The target is a Rad52/22 double-strand break repair protein from an unclassified Chloroflexota bacterium.

Target sequence: MDQHQLLERLTEPFPFPQVNWKPRTISGDGTRALAVAYIDARDVAERLDSVVGPANWAVDHKDVGGQMLTGIGLRHPETGEWVWKWDTGLIGREGDEAMSVKGNLSDGLKRAAVLWGVGRYLYRLPKSWVGYDNQKKRLTETPALPRWALPYGEAKAATSPDRGRPDSRSAPKVEIAQKAA

Starting minibinder: MEEFFRRAREARDEEDVDEIVALKEYFVANVEKFTKADIAEFAEIVDQWWGQFGLGPNAGILREDQ

Computed backbone of the complex, before any changes:
Amino acid sequence: MDQHQLLERLTEPFPFPQVNWKPRTISGDGTRALAVAYIDARDVAERLDSVVGPANWAVDHKDVGGQMLTGIGLRHPETGEWVWKWDTGLIGREGDEAMSVKGNLSDGLKRAAVLWGVGRYLYRLPKSWVGYDNQKKRLTETPALPRWALPYGEAKAATSPDRGRPDSRSAPKVEIAQKAA
Amino acid sequence: MEEFFRRAREARDEEDVDEIVALKEYFVANVEKFTKADIAEFAEIVDQWWGQFGLGPNAGILREDQ
Repeated sequence: MDQHQLLERLTEPFPFPQVNWKPRTISGDGTRALAVAYIDARDVAERLDSVVGPANWAVDHKDVGGQMLTGIGLRHPETGEWVWKWDTGLIGREGDEAMSVKGNLSDGLKRAAVLWGVGRYLYRLPKSWVGYDNQKKRLTETPALPRWALPYGEAKAATSPDRGRPDSRSAPKVEIAQKAA
Repeated sequence: MEEFFRRAREARDEEDVDEIVALKEYFVANVEKFTKADIAEFAEIVDQWWGQFGLGPNAGILREDQ
């Protein structure tokens, strides 16, 4: 698999049930909420493991002007050279801030993964207001996703006609290499 | 530098992932052009951008008065 094919697989939408939702903004009467989609750091790691292989990606950190940057490196499948993309992260500080470092590192992984296209499509989703249970502080329904935000198999099942679609995500011809994990 | 931060604030306000990614890549490639104050300001804008999606230090749940 060449690097272009790996990058296309990294950008693929996640299966609809794997995408998590949480409230961001609650309506004044507490019956609806603006829902935001997210994936966990484990979802990022699993995507990287399956697409590039567990020995072919790495995480690192560096201090730049008092800010700790989180980087993800991918090993080029043909040359073996490592390419790094670095995201601005929160500053780790001694003392009380050391206790928050775990949260910052998890967020750093998810943020840096967006630089490689993993989950980036989630930040292009249209805003969805759905039912909200103000007592339990939970969404009571899951937003529908547009067709472009579904994996090829799910999008095919959701649509019967052909479409001239813009495509900032992976092409429909996703390789099933079986060796990605 | 004035243009960089204008774009960064606009990307935050418009929730533009493609622009914020481009600005992050420019920042890493040009870090020597940024003062420590510039770096801290950009990091804050990036954290505000993420907070709009419920991540990071600015992830609080908001309430409309509707």

All structures and effects described here were predicted by computation, and none was measured in the laboratory.

The first candidate changed binder Asp18 to Glu and Leu62 to Val. Asp18, in helix 2, formed salt bridges with target Arg120 and Arg124. Leu62, in the C-terminal loop, made backbone hydrogen bonds with target Arg24 and Ile26 and rested against Thr25. The pair was predicted to be neutral, so the starting design remained the current lead. Glu18 kept the salt bridges, and Val62 kept the backbone bonds while losing the Thr25 contact, which was apparently dispensable.

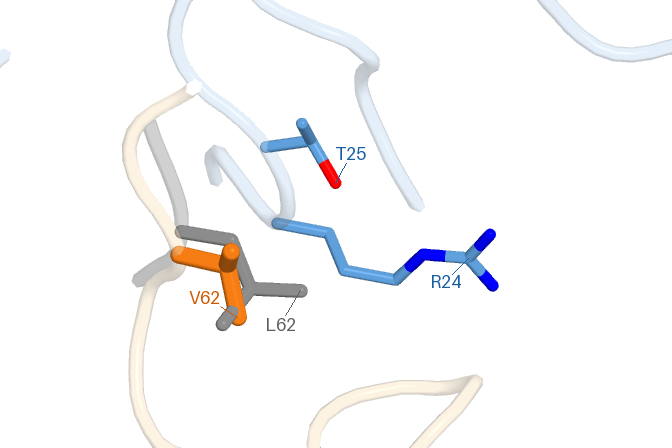
Leu62 to Val beside target Arg24 and Thr25, with the old side chain gray, the new one orange and target residues blue. In every panel, a dashed line is a polar contact in that particular model; only those that persist from model to model count as bonds in the text.

The second candidate combined Gln52 to Met with Asp65 to Glu. Gln52, in helix 3, hydrogen-bonded through its backbone to target Arg24, and Asp65 had no stable contact. Predicted affinity was essentially unchanged, and neither mutation was kept. Met52 preserved the bond, which needs no particular side chain, and Glu65 only grazed target Gly28.

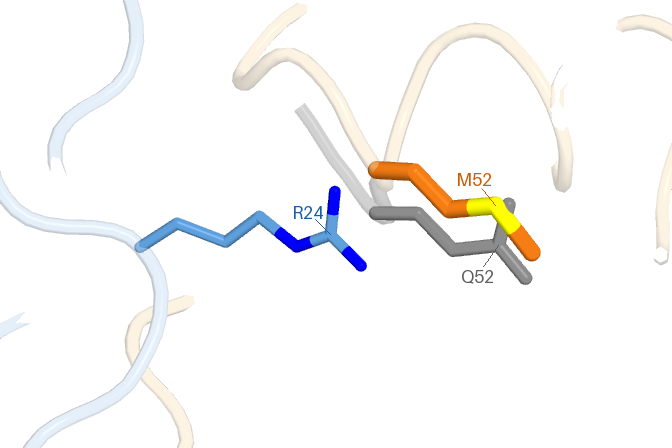
Gln52 to Met beside target Arg24.

The third candidate carried Trp49 to Tyr and Asn58 to Tyr. Trp49, in helix 3, lay against target Tyr123, while Asn58 sat in the loop without a regular partner. Predicted affinity increased, and this became the current lead. Tyr49 only brushed Tyr123, and Tyr58 made no lasting contact. Binder Phe53, Leu55 and Ile61 gained packing on target Val36, Asp107 and Pro23, respectively, although binder Asp47 lost its salt bridge to target Arg111. The loop may have settled more favorably, but neither mutation can be credited alone.

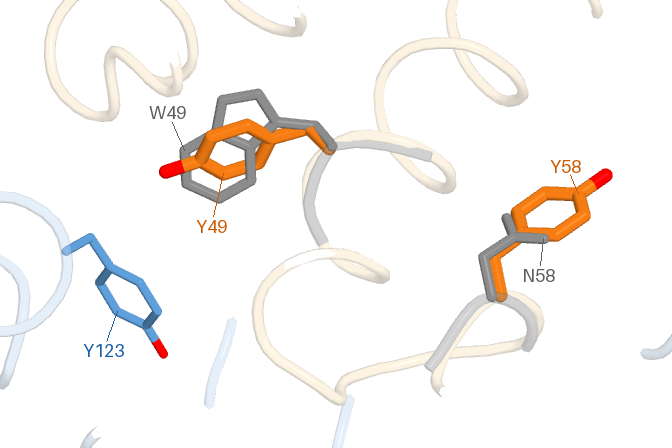
Trp49 to Tyr and Asn58 to Tyr, shown with target Tyr123.

The fourth candidate changed Ala43 to Ser, at a helix 3 position that packed against target Gln67. This was predicted to be neutral and was not retained. Ser43 kept the packing and added a hydrogen bond to Gln67, which may merely have repaid the cost of taking its hydroxyl out of water.

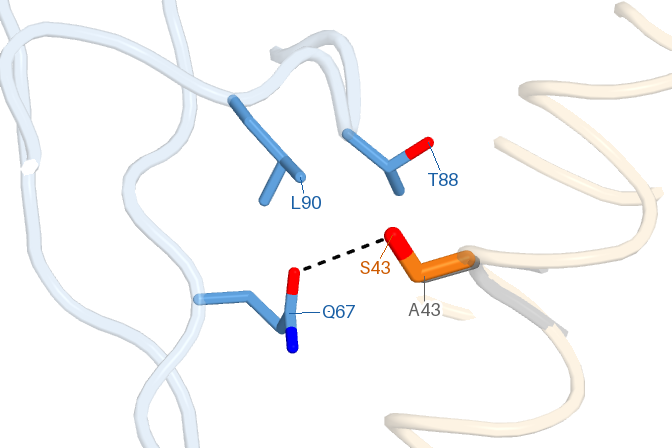
Ala43 to Ser near target Gln67, Thr88 and Leu90.

The fifth candidate paired Tyr26 to Gln with Gly54 to Tyr. Tyr26, in helix 2, had no consistent target contact, and the backbone of loop residue Gly54 hydrogen-bonded to target Lys22. Predicted affinity was far lower, and the current lead stood. Gln26 also found no partner. Tyr54 packed against target Tyr38, Val114 and Tyr123, but the Lys22 bond disappeared. Glycine can adopt backbone shapes that strain other residues, so replacing it may have distorted the loop, though the change at position 26 could also have contributed.

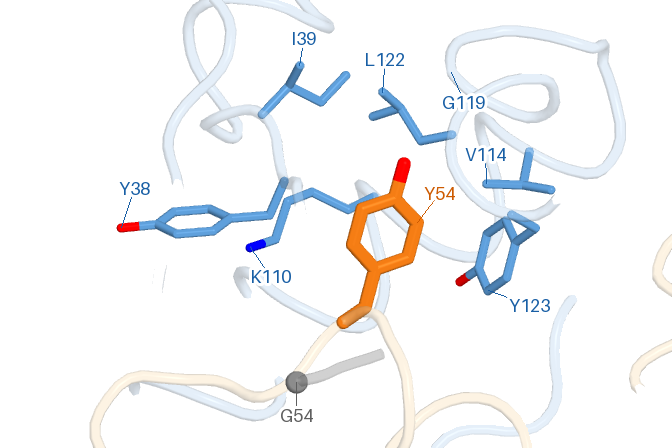
Gly54 to Tyr near target Tyr38, Val114 and Tyr123, with the old binder superimposed on the new pose.

The sixth candidate introduced Glu25 to Lys and Tyr49 to Ile. Glu25, in helix 2, formed a salt bridge with target Lys85, and Tyr49 lightly touched target Tyr123. Together they were predicted to be strongly deleterious and were discarded. Neither new residue held a contact, and binder Glu15 lost its salt bridge to target Arg24. Putting a positive charge opposite Lys85 is a plausible cause, as is removing the aromatic ring at position 49.

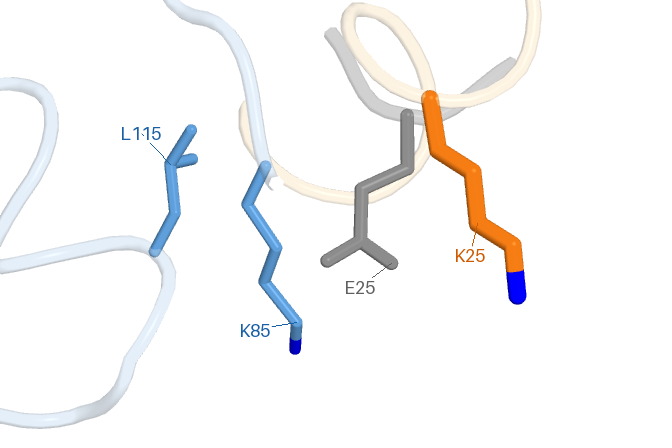
Glu25 to Lys near target Lys85 and Leu115.

The seventh candidate changed Tyr26 to Met, where the tyrosine had no regular target partner. Predicted affinity stayed about level, leaving the current lead in place. Met26 likewise made no stable contact. This tolerance hints that Gly54 to Tyr was the costlier mutation in the fifth candidate, although Met and Gln need not behave alike.

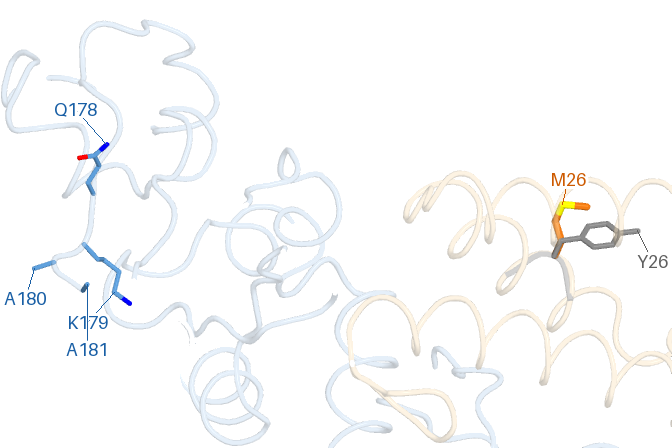
Tyr26 to Met, shown with target Gln178, Lys179, Ala180 and Ala181.

The eighth candidate changed Val46 to Phe in helix 3, where the valine just reached target Thr88. The mutation was predicted to impair binding and was dropped. Phe46 only skimmed target Asp87 and Thr88, and binder Gly54 lost its bond to target Lys22. The ring seems to have found no pocket and may have nudged its neighbors instead.

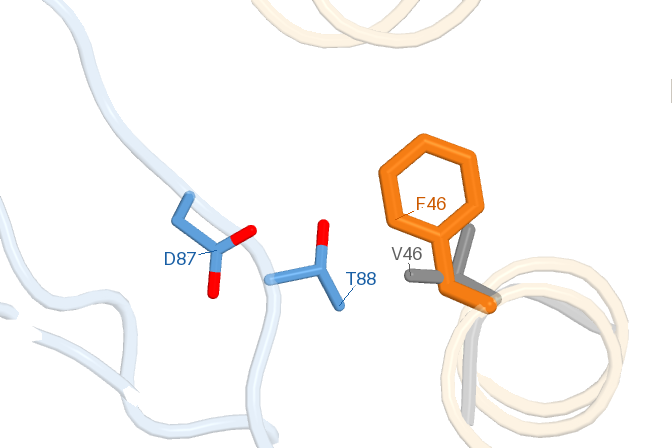
Val46 to Phe beside target Asp87 and Thr88.

The ninth candidate changed Ile61 to Glu, replacing a loop side chain that packed on target Pro23 and Ile26. The predicted effect was neutral, and the current lead was kept. The pose shifted, Glu61 made only glancing contact with target Arg24, and binder Leu62 lost its backbone bonds. Meanwhile, binder Asp47 and Leu55 engaged target Arg111, perhaps offsetting those losses.

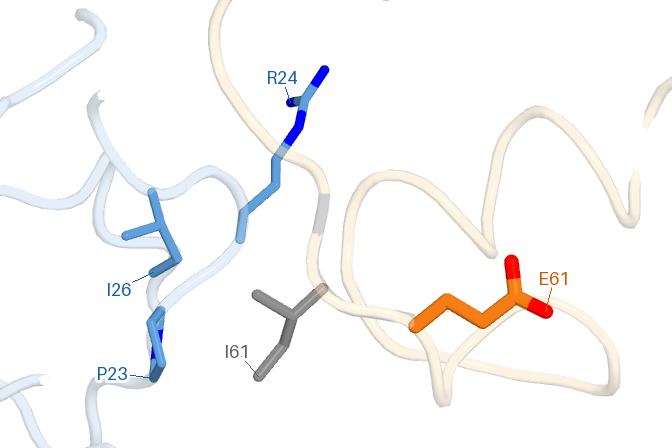
Ile61 to Glu near target Pro23, Arg24 and Ile26.

The tenth candidate combined Arg7 to His with Phe42 to Leu. Arg7, in helix 1, had no persistent target contact, and Phe42, in helix 3, lightly touched target Thr88. Predicted affinity decreased sharply, and both were rejected. No reliable bound arrangement emerged, so contacts cannot explain the result. One possibility is that the original residues supported the binder's own fold.

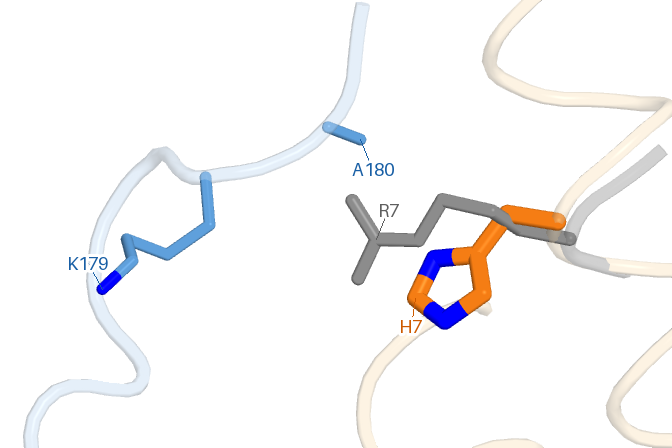
Arg7 to His, shown with target Lys179 and Ala180, with the variant superimposed on the earlier design's pose.

The eleventh candidate carried Val17 to Trp and Ala43 to Thr. Val17, in helix 2, nestled against target Arg120 and Tyr123, and Ala43 against target Gln67. The combination was predicted to impair binding severely and was set aside. Again, the binder could not be placed with confidence. Tryptophan may have been too bulky for the valine's site, or branched threonine may have fitted poorly where alanine and serine were tolerated.

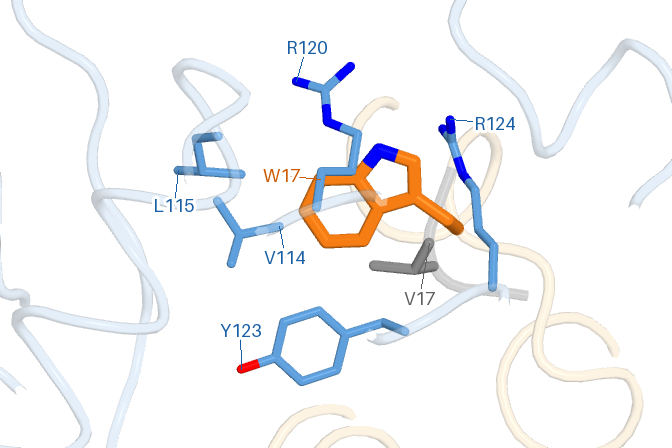
Val17 to Trp near target Leu115, Arg120, Tyr123 and Arg124.

The twelfth candidate changed Leu62 to Lys, where the backbone paired with target Arg24 and Ile26. Predicted affinity was higher, making this the current lead. Lys62 preserved the pairing, while binder Asp47 regained its salt bridge to target Arg111 and binder Leu55 packed against that arginine. Those gains had also appeared in neutral candidates, so they do not fully explain the result. Lysine may simply suit this loop position better than hydrophobic leucine or valine.

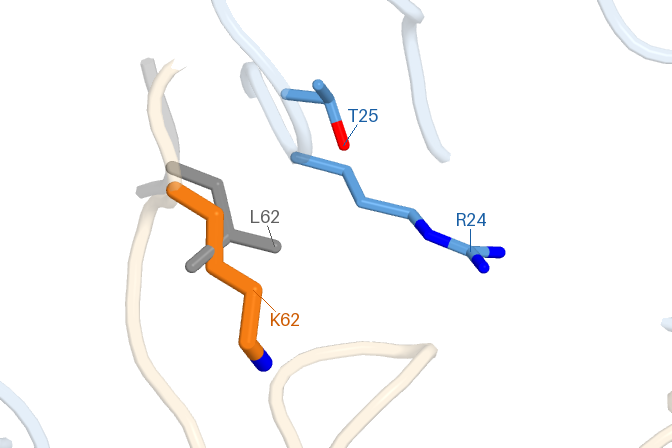
Leu62 to Lys beside target Arg24 and Thr25.

The thirteenth candidate introduced Asp18 to Asn and Lys36 to Asn. Asp18 formed salt bridges with target Arg120 and Arg124, and Lys36, in helix 3, leaned on target Gly65. Predicted affinity hardly moved, so neither was adopted. Asn36 kept its contact, whereas Asn18 only brushed the arginines. The salt bridges may have contributed little, or new packing of binder Val17 on target Arg124 may have compensated.

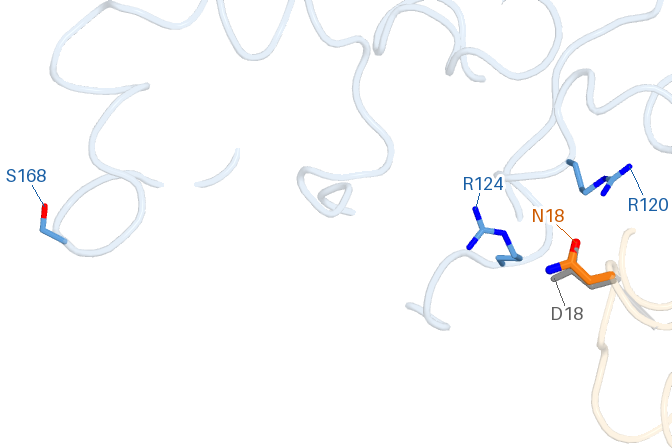
Asp18 to Asn, shown with target Arg120, Arg124 and Ser168.

The fourteenth candidate paired Glu15 to Arg with Lys24 to Met. Loop residue Glu15 formed salt bridges with target Arg24 and Lys127. Lys24, in helix 2, paired with target Asp87 and packed on Leu115, but lay near positively charged Arg111. The mutations were predicted to be beneficial, and the candidate became the current lead. Arg15 rested against target Lys127 despite their like charges, and Met24 packed on target Asp87, Thr88 and Leu115. Binder Glu44 also gained a salt bridge to target Arg93. Methionine plausibly preserved packing while relieving repulsion from Arg111, but neither mutation was tried separately.

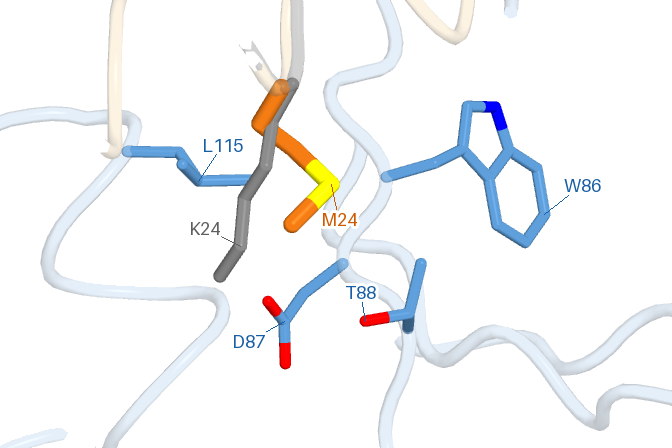
Lys24 to Met among target Trp86, Asp87, Thr88 and Leu115.

The fifteenth candidate changed Asp47 to Asn in helix 3, where the aspartate formed salt bridges with target Arg93 and Arg111. This was predicted to be neutral and was not carried forward. Asn47 hydrogen-bonded to target Arg111 and the backbone of Gly89, apparently an adequate substitute for the charge pairing.

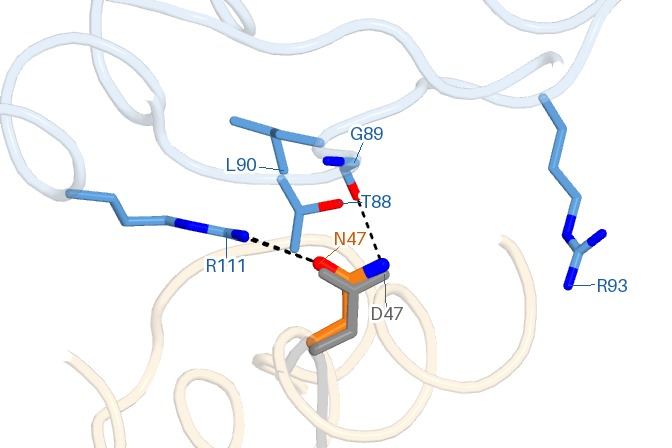
Asp47 to Asn near target Gly89, Arg93 and Arg111.

The best design was therefore the fourteenth candidate, carrying Glu15 to Arg, Lys24 to Met, Trp49 to Tyr, Asn58 to Tyr and Leu62 to Lys. Its interface was modelled with confidence, and its predicted affinity was far higher than that of the starting design.

Final minibinder: MEEFFRRAREARDERDVDEIVALMEYFVANVEKFTKADIAEFAEIVDQYWGQFGLGPYAGIKREDQ

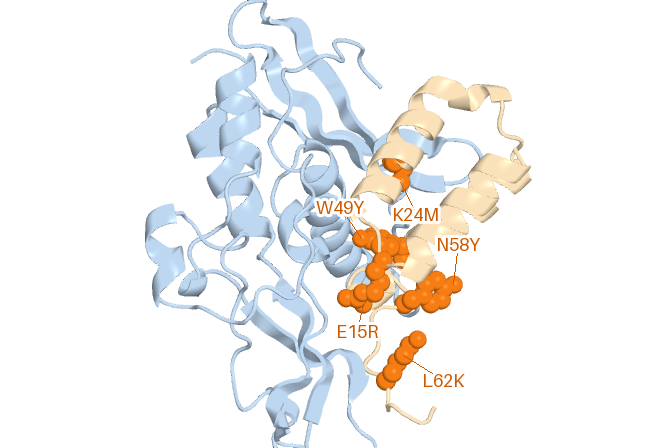
The final complex, with the target pale blue, the binder pale orange and side chains that differ from the start as orange spheres.

Against this target, the predictions favored two helices and a loop working together. In binder helix 2, compact Val17 and Val21 covered the target patch formed by Leu115, Arg120 and Tyr123, with uncharged Met24 alongside and acidic Glu25 facing target Lys85. In helix 3, the favored design kept aromatic residues at positions 42, 49, 50 and 53, with Trp50 and Phe53 against target Tyr123, and small side chains at 43 and 46. Binder positions 18 and 47, facing target arginines, accepted either an acid or an amide. The loop did best with Gly54 bonded to target Lys22 and Lys62 pairing its backbone with target Arg24 and Ile26.

The predictions disfavored extra bulk at binder position 46. Less certainly, because each came with a second mutation, they also argued against large residues at 17 and 54, a positive charge at 25, and losing the rings at 42 and 49.